# A minibinder on a sugar phosphate isomerase/epimerase

The surface this binder covers is a patchwork of strands, helices and loops, largely hydrophobic with charged residues scattered through it. It belongs to a sugar phosphate isomerase/epimerase from Paenibacillaceae. All structures and binding outcomes here are computer predictions, not measurements.

Target sequence: MHMRNFMIGQYGQFDHKKYKRDFKKGFYGIEACLLAAEEDVQTLQREAQVNGFQIGVHFPLRAGESPFRDALFMHPDDGLRSEAFALVERELQYMQVLKPVYVLFHYPKPVILDDRVDWQEWRFADASEYVFESEYSISAFVERSERLFAWLSEKGEAYQFVPVLEFDALNRYVYETDVVEKLLMKYPKIKLCLDSGRLFLQDKIDPHFDSRRVVKSPSVDDESDGCFFPQSLSCAASL

Starting binder, 75 residues: MDQLELILRLVAGPDAELSVEIEEDDDGEVEVTVTLKNEKKEKTYTNIFHKDDVPDDPDDDYSSAGVGKFILDFN

The two are predicted to dock like this:
């Protein structure tokens, strides 16, 4: 019984043609993101109630509620971090009528970039979307990440959703430490996700992609050179 | 270590095993099956989607919006 793992996306609007064509009875539900109008949200709510499917939210639910694409939980500026937490709280209050099973957030945001990589060709909307690793201390990364994990765990309980992180940014703090590993053990309500369509694309276009793997945990003695590129960003750019 | 291996380690711990099986039929229906295994447990995740629902020019915001994600409740 695998119907709980099958959803369609409704990004930008409630697309009625896609809904009629692609949504099948028995699908788990719909993942919503960046809905442009109140009517799109109301339609999603009504259809979920009538047809009994679940709703997932890829944050943000609504377009236009922030000048930023993502919630900047990890921003170096205290004011912008406070605004990110306040924004998410307001949106969690708003989306209660949808009763989303999960809310998914990009993490870390801003993206923490490896200074050794040439990012000149990378597409960022503006400078607020990234920071360099050399200007972002490990102690700040640890402190701000734990604040986020604890906060999302509390909000997941209060608003009754599964907090999901779509993991981004492959930097030395992630690869060369056990910080995120320890945080996931400490805050087991936080879940990660895998993008099934990205796996399909990678298998199709990358001749070096091995779809079968056995993974041993890297020790502190492991060589990790060449693993500093954020692969999700690199894969997107190379397609 | 790539991002898939990192996510596996973060979710399932050291010495975890991952299997990703991808099948496409003649009608363009794609089945992606991921099996996570460690010494304590084994769990399988399956998604089925049509290949046309996967964006041709993926960016990080839209890359599988039409196909769904595996929420890894293994940890």
């Amino acid at each position: 019984m695998h119907m709980r793992n099958f959803m369609i996306g409704q990004y930008g609007q409630f697309d009625h043609k896609k809904y009629k064509r692609d949504f099948k009875k028995g699908f788990y539900g719909i993942e919503a993101c960046l809905l442009a109008a109140e009517e799109d949200v109301q339609t999603l709510q009504r259809e979920a109630q009538v047809n009994g499917f679940q709703i997932g939210v890829h944050f943000p639910l609504r377009a236009g509620e922030s000048p930023f694409r993502d919630a900047l939980f990890m921003h170096p500026d205290d004011g912008l971090r406070s605004e990110a937490f306040a924004l998410v709280e307001r949106e969690l209050q708003y989306m209660q009528v949808l009763k989303p099973v999960y809310v998914l957030f990009h993490y870390p945001k801003p993206v923490i970039l490896d200074d050794r990589v040439d990012w000149q060709e990378w597409r960022f909307a503006d400078a607020s979307e990234y920071v360099f690793e050399s200007e972002y201390s490990i102690s700040a990364f640890v402190e701000r990440s734990e604040r986020l994990f604890a906060w999302l765990s509390e909000k997941g309980e209060a608003y009754q959703f599964v907090p999901v992180l779509e993991f981004d940014a492959l930097n030395r703090y992630v690869y060369e430490t056990d910080v995120v590993e320890k945080l996931l053990m400490k805050y087991p309500k936080i879940k990660l996700c895998l993008d099934s369509g990205r796996l399909f694309l990678q298998d199709k276009i990358d001749p070096h992609f091995d779809s079968r793997r056995v993974v041993k945990s890297p020790s502190v003695d492991d060589e990790s050179d060449g693993c500093f590129f954020p692969q999700s960003l690199s894969c997107a750019a190379s397609l | 270590m790539d991002q898939l291996e990192l996510i596996l380690r973060l979710v399932a711990g050291p010495d975890a095993e991952l299997s990703v099986e991808i099948e496409e039929d003649d009608d363009g229906e794609v089945e992606v099956t991921v099996t996570l295994k460690n010494e304590k447990k084994e769990k399988t995740y399956t998604n089925i989607f049509h290949k046309d629902d996967v964006p041709d020019d993926p960016d990080d915001d839209y890359s599988s919006a039409g196909v769904g994600k595996f929420i890894l409740d293994f940890n």

Each round makes one substitution in the reference, meaning the best design so far.

## The tail, the first helix and the strands

In round 1, glutamine in place of the binder's Leu72 is predicted to reduce binding sharply. Leu72, in the C-terminal tail, forms a backbone hydrogen bond with target Leu192 and rests against Leu192, Cys193 and Leu194. The variant cannot be placed reliably on the target, plausibly because a polar amide suits this greasy patch poorly.

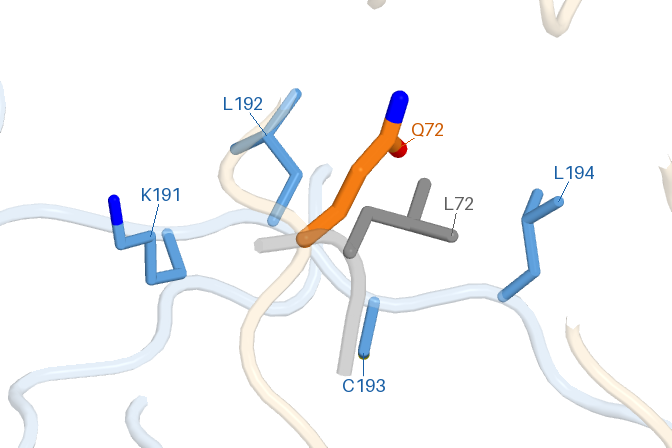
Glutamine (orange) in place of Leu72 (gray), overlaid on the reference pose, with target Lys191 through Leu194 in blue. Throughout, dashed lines are the polar contacts of just the one model drawn; only those that persist from model to model count as bonds in the text.

With proline in place of the binder's Val11, predicted affinity falls steeply. Val11, in the first helix, touches target Leu192, whereas the variant has no dependable pose. Proline lacks the backbone hydrogen that helices use for bonding, so it may distort this segment.

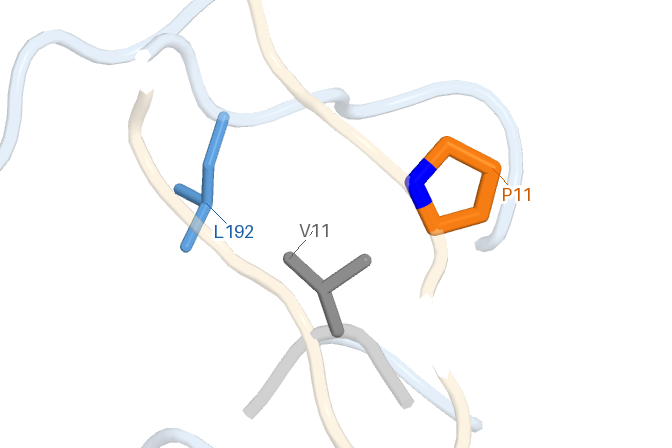
Proline in place of Val11, overlaid on the reference pose beside target Leu192.

Threonine in place of Ile48, in the binder's third strand, is predicted to make a poorer binder than the reference. Isoleucine only grazes target Phe6, and threonine grazes Phe6 and Arg4. Binder Asp73 even gains a salt bridge to target Lys191, so the contacts do not explain the decline.

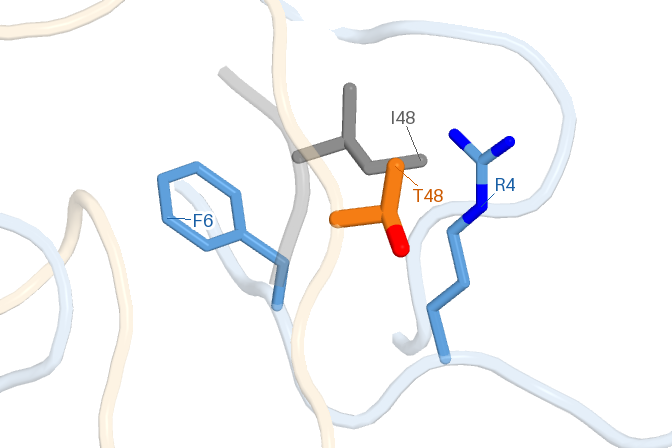
Threonine in place of Ile48, with target Arg4 and Phe6.

With arginine in place of Ala16, in the binder's first strand, one would expect much weaker binding. Alanine pairs its backbone with target Val215, but no trustworthy arrangement emerges for the variant. A long, charged side chain may be hard to accommodate where the backbones meet.

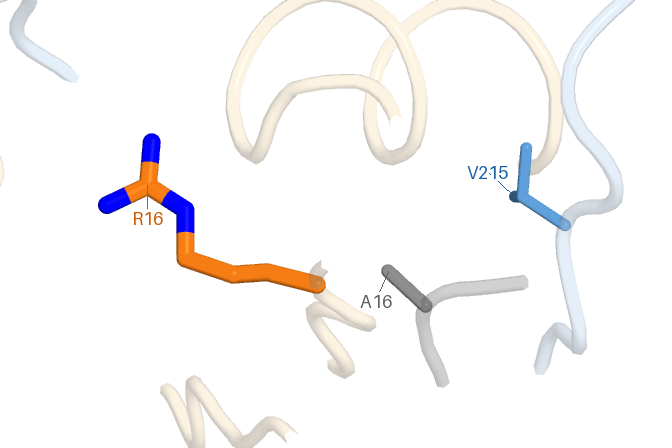
Arginine in place of Ala16, overlaid on the reference pose beside target Val215.

In the binder's first helix, phenylalanine in place of Leu8 reduces predicted binding. Both side chains lean on target Val215, so the ring finds no new partner. Elsewhere, binder Tyr62 gains contact with target Leu201, while binder Lys69 loses its salt bridge to target Glu31. The extra bulk may alter how the binder sits.

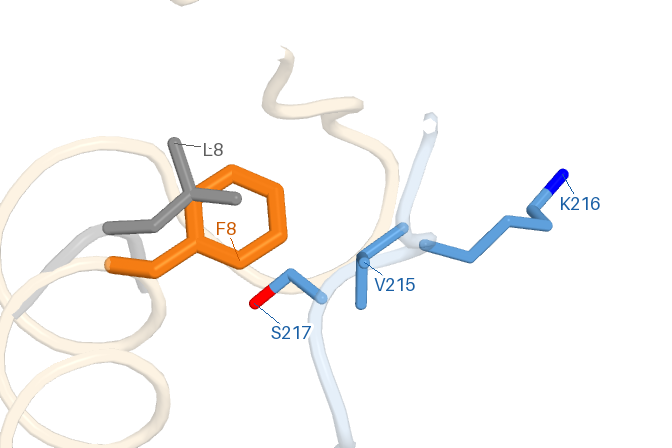
Phenylalanine in place of Leu8, with target Val215, Lys216 and Ser217.

For isoleucine in place of the binder's Ala16, predicted affinity goes down. Isoleucine keeps the backbone bond to target Val215 and adds packing there. However, binder Ile7, Glu17 and Leu72 lose contact with target Leu194, Val214 and Cys193, respectively. The local gain appears to cost more elsewhere.

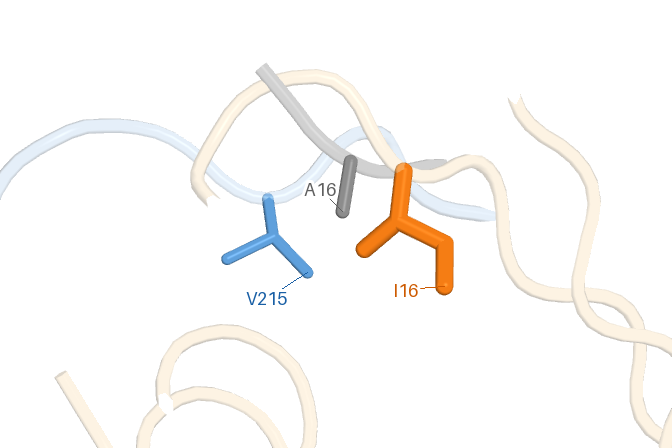
Isoleucine in place of Ala16, with target Val215.

## Around the target's Ser196 helix

Tyrosine in place of Asn47, in the binder's third strand, is predicted to leave the design worse than the reference. Asparagine touches target Asn5 and hydrogen-bonds to Ser196. Tyrosine lies against target Phe6 and Ser196 and bonds to the Met7 backbone instead, while binder Lys69 loses its bridge to target Glu31. A small polar group seems the better fit.

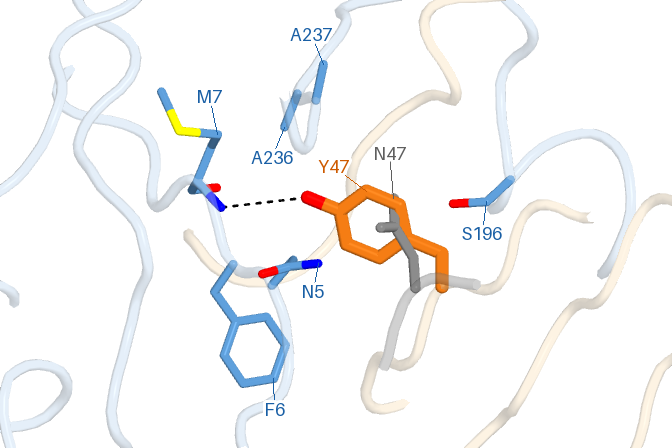
Tyrosine in place of Asn47, with target Asn5, Phe6, Met7 and Ser196.

With isoleucine in place of Phe70, in the binder's tail, one would expect tighter binding. Both residues pair their backbone with target Leu194 and touch Ser196, although isoleucine gives up the packing against Leu194. Farther away, binder Val20 gains a backbone bond to target Arg213 and binder Glu17 reaches target Lys216, while some other packing is lost. The smaller side chain may let the binder settle better. This variant becomes the reference.

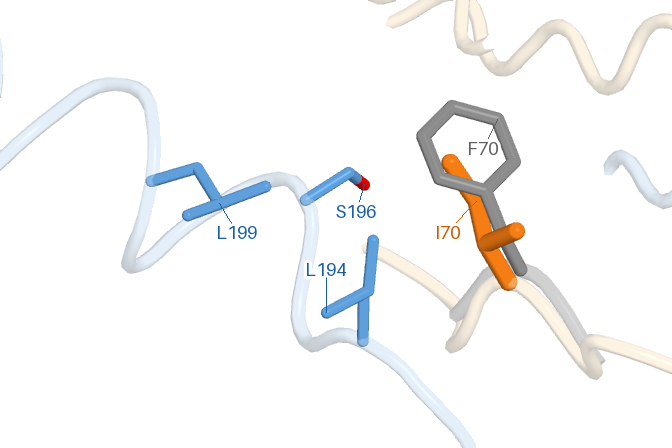
Isoleucine in place of Phe70, with target Leu194, Ser196 and Leu199.

Leucine in place of Pro58, in a binder loop, boosts predicted binding. In the current reference, proline merely brushes target Ala237 and Ser238. Leucine nestles against Arg198, Leu201 and Gln202 on the target helix, and binder Leu8, Leu10 and Val20 gain packing too. Its longer hydrophobic side chain probably helps, as might a freer backbone. The reference now carries both Ile70 and Leu58.

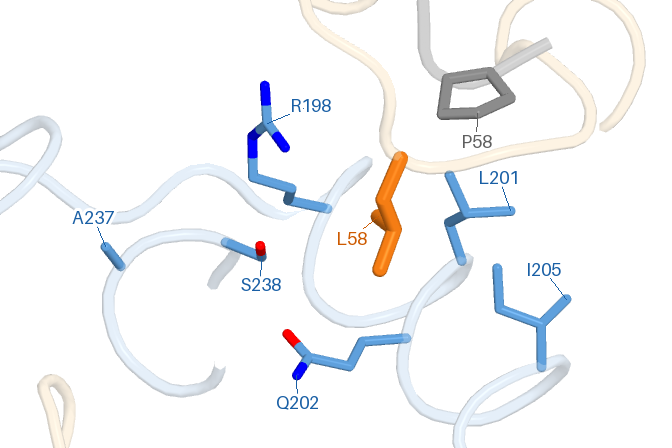
Leucine in place of Pro58, with target Arg198, Leu201, Gln202, Ala237 and Ser238.

## The binder's first strand and helix

With threonine in place of the binder's Ala16, predicted affinity drops greatly. Alanine only skims target Val215 in this reference. Threonine pairs its backbone with target Ser217, and the binder shifts, gaining some contacts but losing those with target Arg21 from His50 and target Leu199 from Val20. Arginine, isoleucine and threonine differ in chemistry yet all fare worse, which suggests that size is the problem.

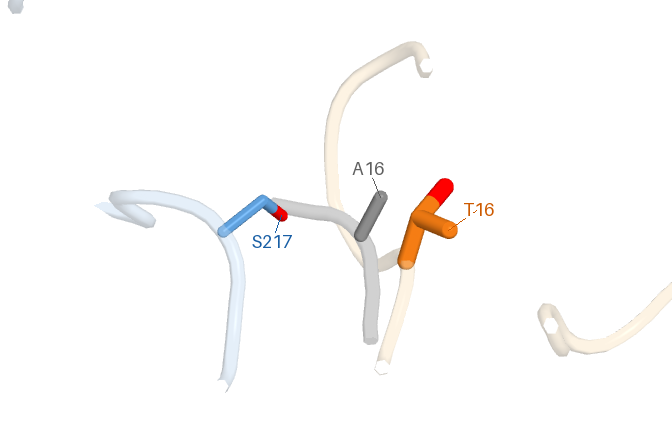
Threonine in place of Ala16, with target Ser217.

Glutamine in place of the binder's Leu10 is predicted to give a weaker binder than the reference. Leucine sits among target Phe167, Val180, Glu181, Leu184 and Leu192. Glutamine hydrogen-bonds to the backbones of target Val174 and Glu181 but retains packing only with Val180. The new bonds apparently do not repay the lost hydrophobic burial.

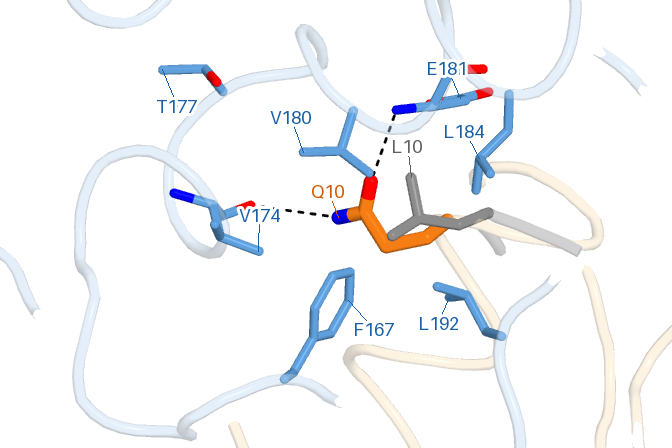
Glutamine in place of Leu10, with target Phe167, Val174, Val180, Glu181, Leu184 and Leu192.

With tryptophan in place of the binder's Arg9, one would expect a far looser hold on the target. Arginine makes only glancing contact with target Glu181 and Pro218, whereas tryptophan presses against Ser217 and Phe228. In the same helix, binder Gln3 and Ile7 lose target Leu170 and Phe167, respectively, so the large ring may nudge the helix out of position.

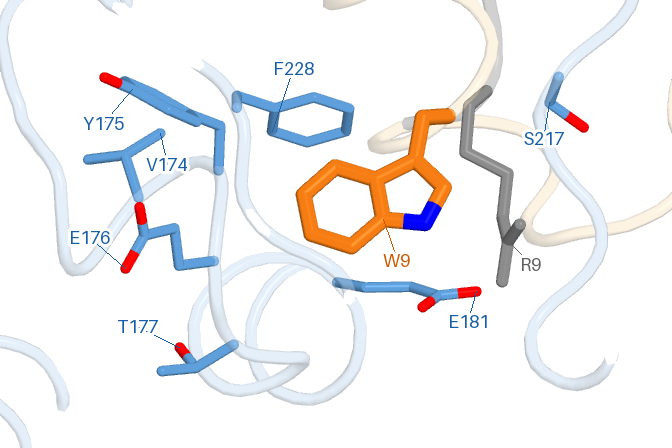
Tryptophan in place of Arg9, with target Glu181, Ser217 and Phe228.

In this binder, lysine in place of Gln3 lowers computed binding. Both residues hydrogen-bond to the backbone of target Asp168 and touch Leu170, but lysine lacks the contact with Leu239. Binder Leu8, Leu10 and Val20 also lose packing, which may outweigh the hydrogen bonds gained elsewhere.

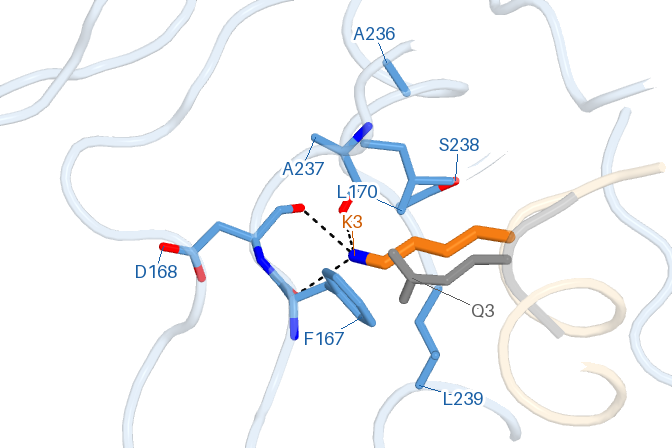
Lysine in place of Gln3, with target Asp168, Leu170 and Leu239.

## The tail against the target's strands

For phenylalanine in place of the binder's Leu72, predicted affinity declines. The backbone bond to target Leu192 and the packing with Leu194 survive, but packing with Leu192 and Cys193 disappears and the binder moves. Taken with the glutamine result, this suggests that the site selects for shape as well as hydrophobicity.

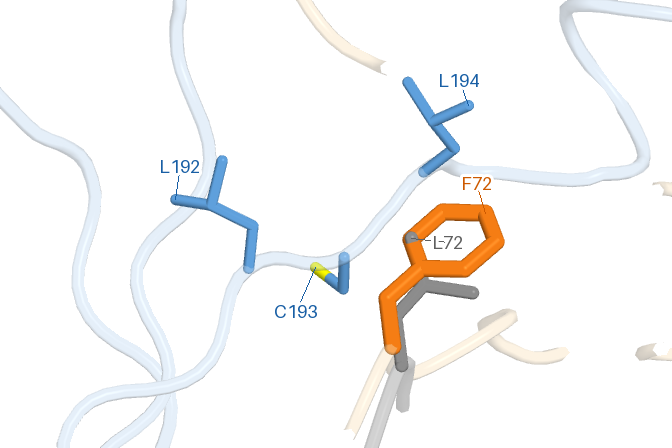
Phenylalanine in place of Leu72, with target Leu192, Cys193 and Leu194.

Arginine in place of the binder's Ile71 is predicted to leave a much poorer binder than the reference. Isoleucine lies against target Tyr102 and Val164, and arginine keeps only Val164. Binder Glu29 also loses its salt bridge to target Lys24. A flexible, charged chain is probably a poor match for this nonpolar spot.

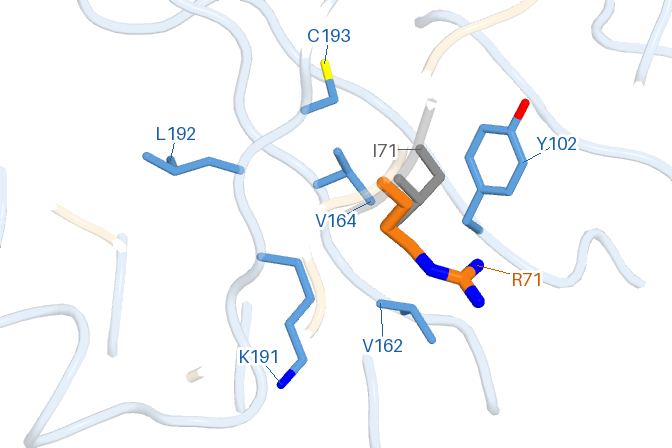
Arginine in place of Ile71, with target Tyr102, Val164 and Lys191.

## The whole interface

The best design has isoleucine in place of Phe70 and leucine in place of Pro58. It is predicted to bind far better than the starting design, and its interface is modelled with confidence.

Its sequence: MDQLELILRLVAGPDAELSVEIEEDDDGEVEVTVTLKNEKKEKTYTNIFHKDDVPDDLDDDYSSAGVGKIILDFN

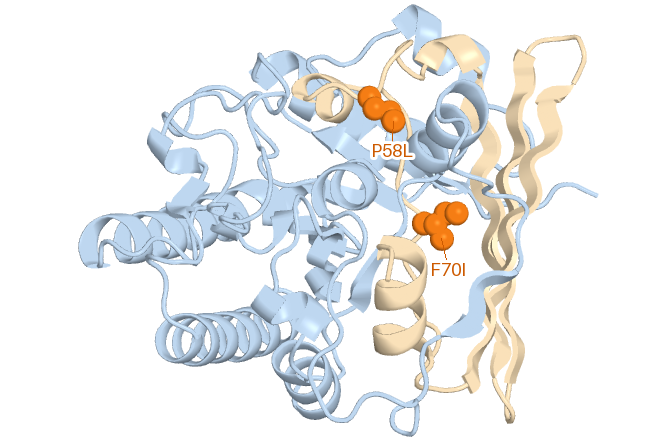
The final complex, with the target pale blue, the binder pale orange, and binder Leu58 and Ile70 as orange spheres.

The predictions favor aliphatic side chains at the main anchors. In the binder's first helix, Leu10 fills the pocket around target Phe167 and Leu192, with binder Val11 alongside. In the tail, Ile70 and Leu72 pair their backbones with target Leu194 and Leu192, while binder Ile71 covers target Tyr102 and Val164. Binder Leu58 reaches the target helix at Leu201. Around these anchors, the predictions prefer a small alanine at binder position 16, neutral amides at 3 and 47, and isoleucine over threonine at 48.

They argue against polar or charged groups at binder positions 10, 71 and 72, proline at 11, and aromatic bulk at 8, 9, 47, 70 and 72. On this surface, a side chain that gains contacts of its own can still lower predicted binding, so each choice is best judged across the whole interface.